Student: The target is a RelE/ParE family toxin from a type II toxin-antitoxin system of Candidatus Thioglobus: MHFVFTNKANKQYSKLDSQTQIRIKDKLLLLKQDESLLKKNLKSVVNLLPATHRIRVGSYRLLLSEDNNGFIILKVAHRSQVYQ

The starting design is a 63-residue minibinder: SEAFKAYKKGFRKLAREFRKGEPVDPDDVEDKILLFIMVFEEGVPGAKIYIRKARRLLKKLLQ

Predicted structure:
Amino acid sequence: MHFVFTNKANKQYSKLDSQTQIRIKDKLLLLKQDESLLKKNLKSVVNLLPATHRIRVGSYRLLLSEDNNGFIILKVAHRSQVYQ
Amino acid sequence: SEAFKAYKKGFRKLAREFRKGEPVDPDDVEDKILLFIMVFEEGVPGAKIYIRKARRLLKKLLQ
């Protein structure tokens, strides 16, 4: 099971500070290795295709699409966008 | 679009539950707003109206 970033998600990720990048990578590594944590942290989203799930990492949200072998990370966003 | 219509329906359900005095999780409303912004962006006609309404509901829940 794997997590793969799209080009767009990679651009969003690369603009984050290094500590946030490490937190996201560490969480994804933990979820990759522990199926019960993965199920606990994945939330299904409805009617947002191609997105199927979202994951929270601190104040960030990852939007994901499930495929045969894992998840594709479509977008990365900070929750502060809600409070404009 | 079918996705946009379905998203509006889900939000209207949460707003209705709040008016009835049922418990509504503010984190769920926050997530719906963020996911909508990530997918539909401000350029979609009518999106700004629903984002504004959803933000008002969230403010009430956090009071």
């Amino acid at each position: 099971m794997h997590f793969v970033f799209t080009n767009k998600a990679n651009k969003q990720y690369s603009k984050l500070d290094s500590q946030t990048q490490i937190r996201i990578k560490d969480k994804l590594l933990l979820l990759k290795q522990d199926e019960s944590l993965l199920k606990k942290n994945l939330k299904s989203v409805v009617n947002l295709l191609p997105a199927t799930h979202r994951i929270r990492v601190g104040s960030y949200r990852l939007l994901l699409s499930e495929d045969n072998n894992g998840f594709i990370i479509l977008k990365v966003a900070h929750r502060s966008q809600v409070y404009q | 679009s079918e996705a946009f219509k379905a998203y509006k329906k889900g939000f209207r359900k949460l707003a209705r539950e709040f008016r009835k005095g049922e418990p509504v999780d503010p984190d769920d409303v926050e997530d719906k707003i963020l996911l909508f912004i990530m997918v539909f962006e401000e350029g979609v006609p009518g999106a700004k109206i629903y984002i504004r309404k959803a933000r008002r509901l969230l403010k009430k829940l956090l009071q």

What is the site like?

Tutor: The target offers nonpolar V45, L48, L63, V82 and Y83 amid basic residues such as R54, R56, R61, K75 and R79. The binder's second helix answers with hydrophobic L34, L35 and M38 and acidic E30 and D31, flanked by helices 1 and 3. All structures and binding changes here are computed, not measured.

Student: True or false: the binder mutation E41D would favor binding.

Tutor: False; predicted binding is essentially unaffected. On helix 2, glutamate grazes target K8, while the shorter aspartate grazes target K75. The starting design stays.

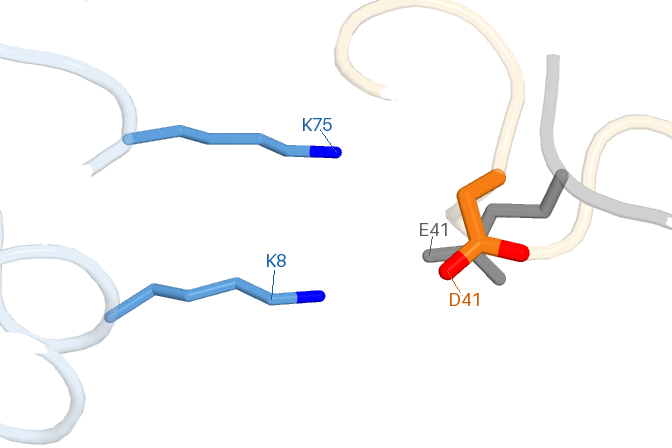
E41D is shown near target K8 and K75, with the old side chain gray, the new one orange and target residues blue. Here and below, any dashes link polar atoms that lie close in one sampled model; only those that persist from model to model count as bonds in the text.

Student: Is F40I affinity-enhancing, affinity-reducing or neutral?

Tutor: Neutral in the prediction, and not kept. F40 on helix 2 rests against target L48, whereas isoleucine finds no lasting partner, so that aromatic contact seems dispensable.

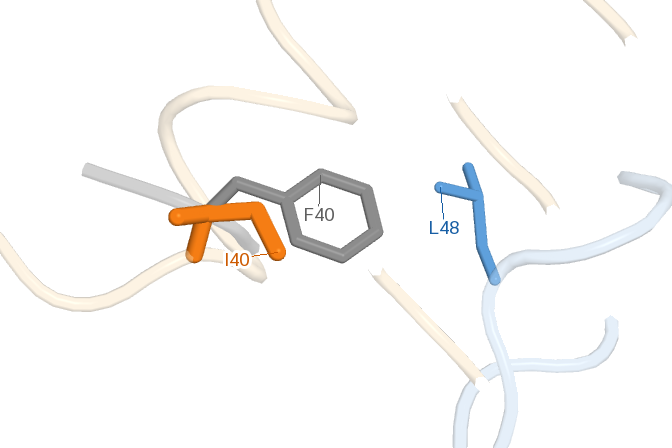
F40I is shown beside target L48.

Student: Would you expect L35G to help the binder engage?

Tutor: No, it is expected to hinder engagement. L35 nestles against target V45, L48 and R54, and with glycine the binder cannot be placed reliably. Glycine removes that nonpolar bulk and may also loosen helix 2.

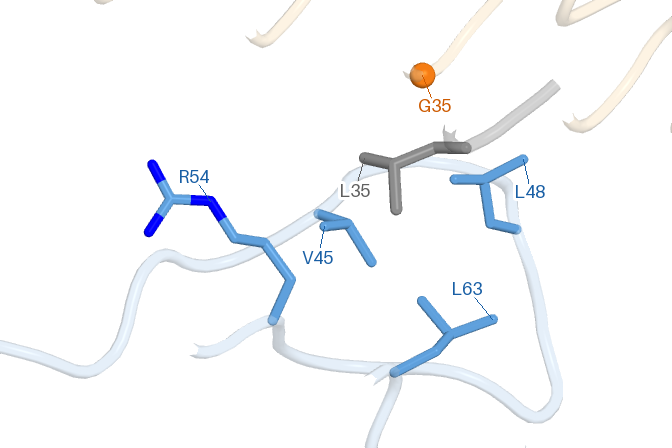
L35G is overlaid on the earlier pose, by target V45, L48, R54 and L63.

Student: Does it bind better with E30R?

Tutor: No, it is predicted to bind far worse. E30 forms salt bridges with target R61 and R79 and a hydrogen bond with target Y83. The candidate has no dependable bound arrangement, plausibly because arginine brings positive charge into a positive cluster.

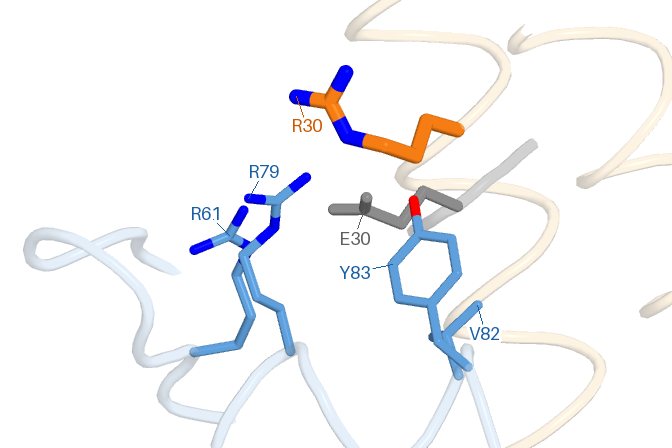
E30R is overlaid on the earlier pose, by target R61, R79, V82 and Y83.

Student: Does binding rise after M38E?

Tutor: No, computed binding falls sharply. M38 lies against target L63, K75, V76 and A77, with a backbone hydrogen bond to K75. Glutamate leaves the docking uncertain, probably because burying a charge on this largely nonpolar patch is costly.

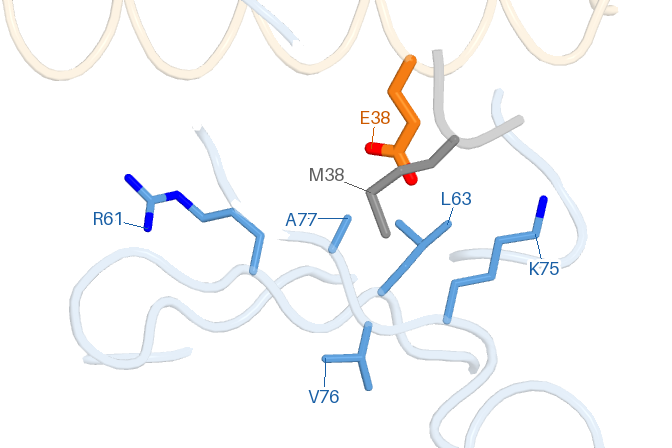
M38E is overlaid on the earlier pose, by target L63, K75, V76 and A77.

Student: True or false: A6M would favor binding.

Tutor: True, by a large predicted margin, making this the best design so far. On helix 1, alanine touches target N47, while methionine reaches target L48. The binder shifts, and its D27 gains salt bridges to target K43, R54 and R56, although its Y7 and E30 lose some packing. Both the hydrophobic reach and the new charge pairs may contribute.

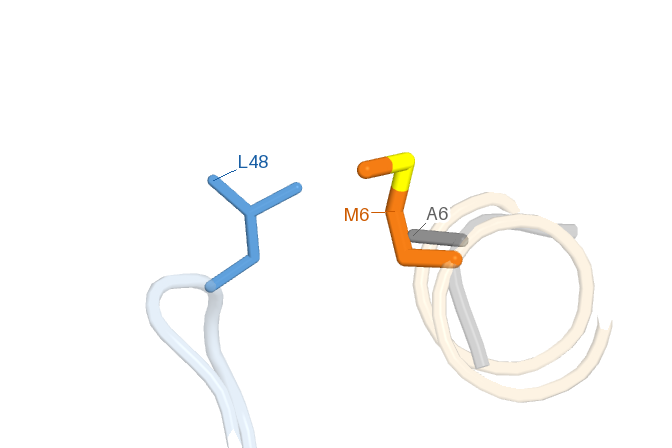
A6M is shown by target L48, with the old binder overlaid on the new pose.

Student: With M6 in place, how would you classify L35E?

Tutor: As strongly affinity-reducing in the prediction. Leucine now covers target V45, and glutamate yields no trustworthy complex. Together with L35G, this suggests the position needs hydrophobic bulk.

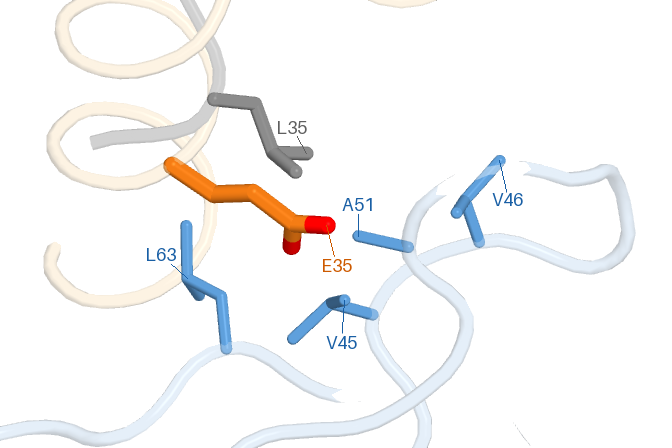
L35E is overlaid on the earlier pose, by target V45, V46, A51 and L63.

Student: Would you expect E41K to help?

Tutor: No, it is expected to hinder engagement severely. In the shifted binder, E41 pairs with target K75. Lysine would set like charges together, which may be why no convincing placement emerges.

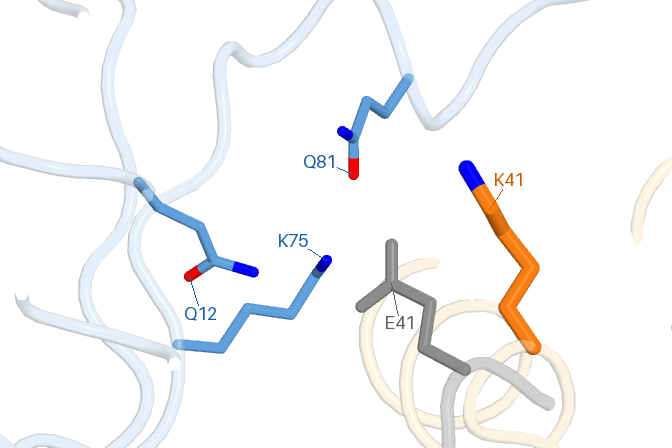
E41K is overlaid on the earlier pose, by target Q12, K75 and Q81.

Student: Does it bind better with I37W and E42D together?

Tutor: Yes, predicted binding is better, and both helix 2 mutations carry forward. Tryptophan keeps isoleucine's contact with target Q81 and adds a hydrogen bond to its backbone, something an indole NH allows. Aspartate retains glutamate's salt bridge to target K8 but loses the packing against it. Salt bridges from binder D27 and E30 also rearrange, and this candidate alone cannot apportion the credit.

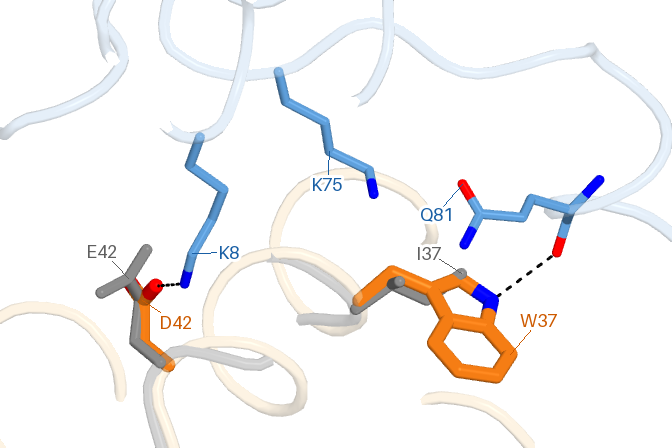
I37W and E42D are shown with target K8, K75 and Q81.

Student: Does binding rise after D27E?

Tutor: No, modelled binding falls steeply. D27 on helix 2 pairs with target R56, and glutamate leaves the binder's position unresolved. The charge is unchanged, so side-chain length may matter here.

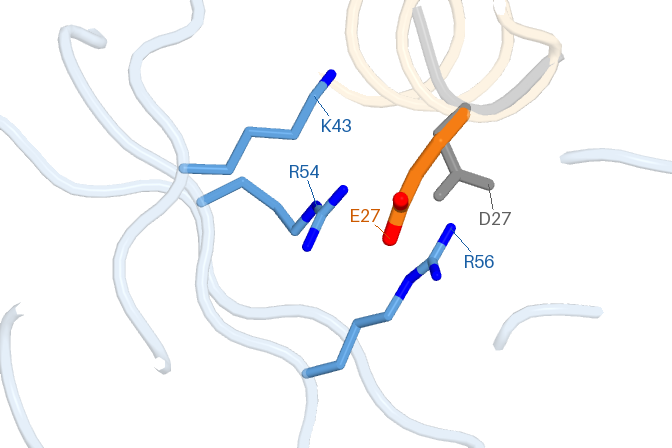
D27E is overlaid on the earlier pose, by target K43, R54 and R56.

Student: True or false: A3S with R55M would favor binding over the best design so far.

Tutor: False; the pair is predicted to disfavor it heavily. On helix 1, A3 sits against target P50, whereas serine only brushes target N47 and L49. On helix 3, R55 hydrogen-bonds to the target backbone at Q81, V82 and Q84. Methionine leans on target V82 and Y83 without those bonds, and the binder shifts. Losing them is a plausible cause, though neither mutation is isolated.

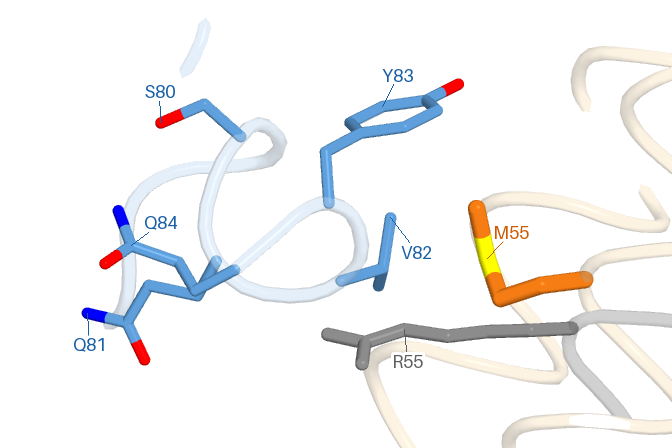
R55M is shown with target residues S80 through Q84.

Student: How would you classify A3E?

Tutor: As affinity-enhancing in the prediction, so it joins the best design so far. Glutamate gives up alanine's contact with target P50 and finds no stable replacement, while binder M6 moves from target L49 to L48. These contacts do not readily explain the gain.

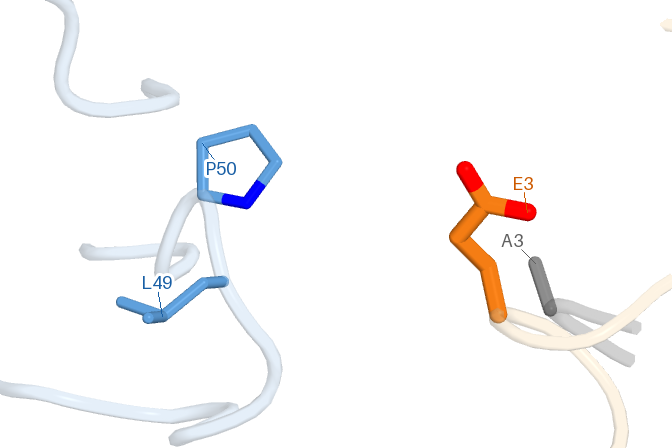
A3E is shown near target L49 and P50.

Student: Would you expect G10Q to help?

Tutor: No, it is expected to hinder engagement greatly. G10 on helix 1 has no consistent target contact, yet glutamine leaves no reliable complex. Lost contacts cannot explain that; perhaps there is no room for a larger residue.

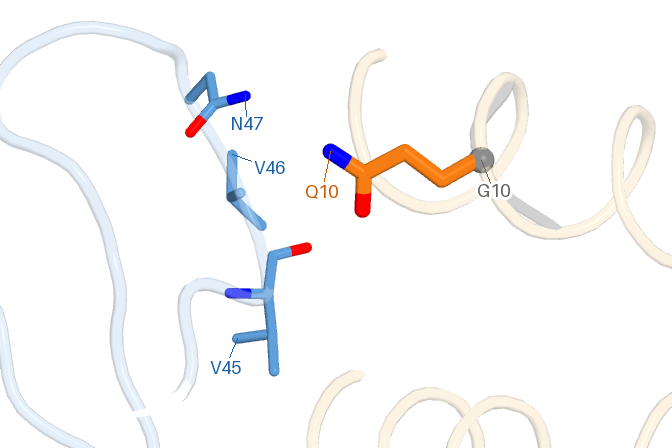
G10Q is overlaid on the earlier pose, by target V45, V46 and N47.

Student: Does it bind better with G10Q plus D42E?

Tutor: No, predicted binding is far worse. Binder D42 pairs with target K8 beforehand, and the new contacts are uncertain. Since G10Q is so damaging alone, this says little about position 42.

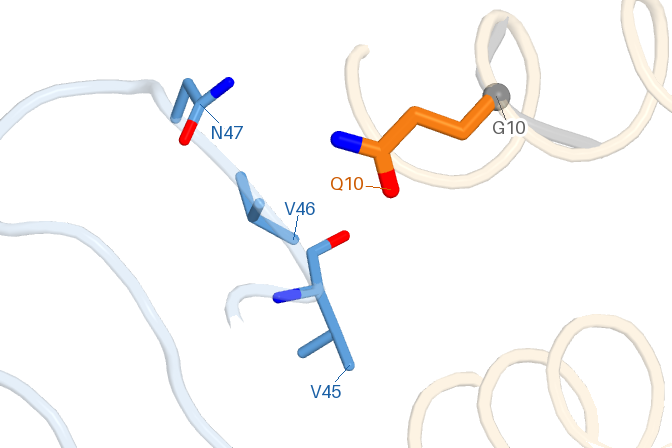
G10Q from the double mutant is overlaid on the earlier pose, by target V45, V46 and N47.

Student: Does binding rise after D42E alone?

Tutor: No, computed binding drops a long way, with no credible docking. Although glutamate bridges to target K8 in an earlier design, the present one seems to need the shorter acid. That supports keeping D42, but leaves W37's own contribution unknown.

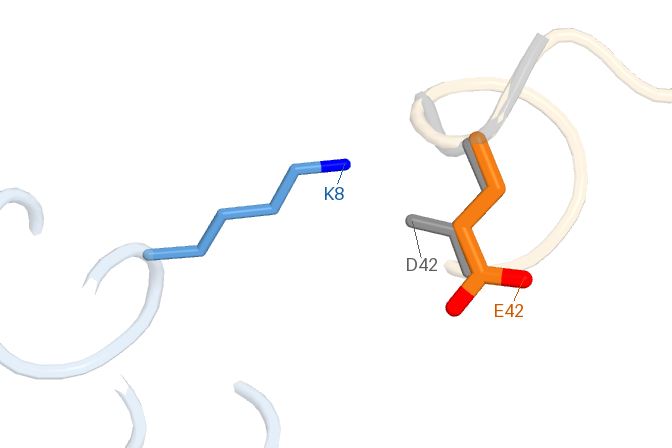
D42E is overlaid on the earlier pose, by target K8.

Student: True or false: L62I would favor binding.

Tutor: False; predicted binding is about the same, so leucine stays. Near the end of helix 3, it only skims target Y83, and isolatedly losing that touch with isoleucine appears to cost little.

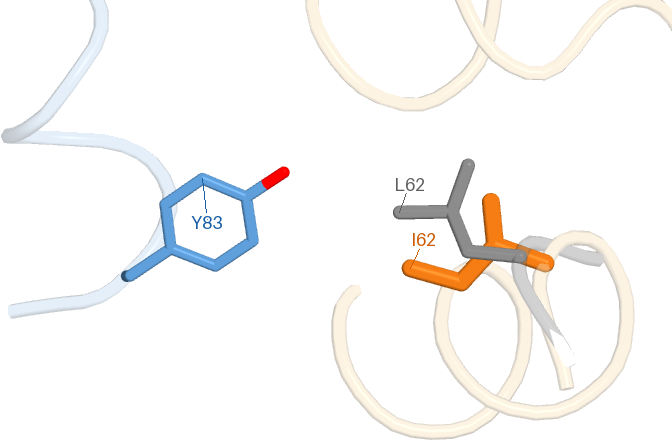
L62I is shown near target Y83.

Student: Which design comes out best overall?

Tutor: The one carrying A3E, A6M, I37W and E42D, which has a confidently modelled interface and is predicted to bind far better than the start: SEEFKMYKKGFRKLAREFRKGEPVDPDDVEDKILLFWMVFEDGVPGAKIYIRKARRLLKKLLQ

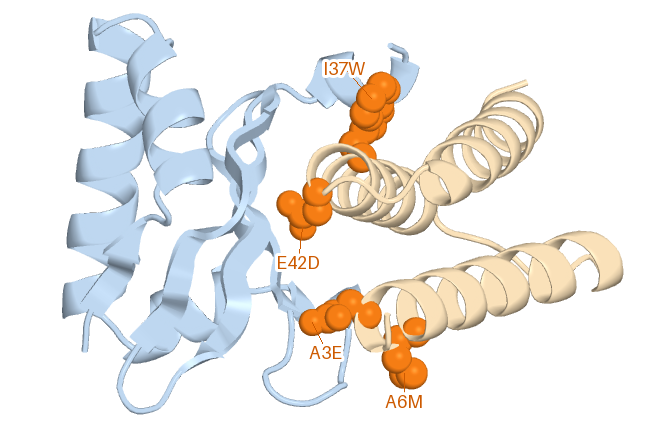
The final complex shows the target in pale blue and the binder in pale orange, with A3E, A6M, I37W and E42D as orange spheres.

Student: What does this target want from a binder?

Tutor: The predictions favor a hydrophobic face on helix 2, with I33 and L34 against target V82, L35 on target V45, and M38 against target L63, L74 and K75. Around it, binder acids meet target bases: D27 with R56, D28 with K43, E30 with R79, D31 with K43 and R54, E41 with K75, and D42 with K8. Aspartate is preferred over glutamate at 27 and 42.

On the flanks, they favor methionine at 6, reaching target L48, and, for unclear reasons, glutamate at 3. Binder W37 and R55 donate hydrogen bonds to the target's C-terminal backbone, though neither is varied alone. Binder positions 40 and 62 tolerate isoleucine without gain. The predictions argue against positive charge at 30 or 41, acids at 35 or 38, stripping the side chain from 35, and replacing G10 with something as large as glutamine.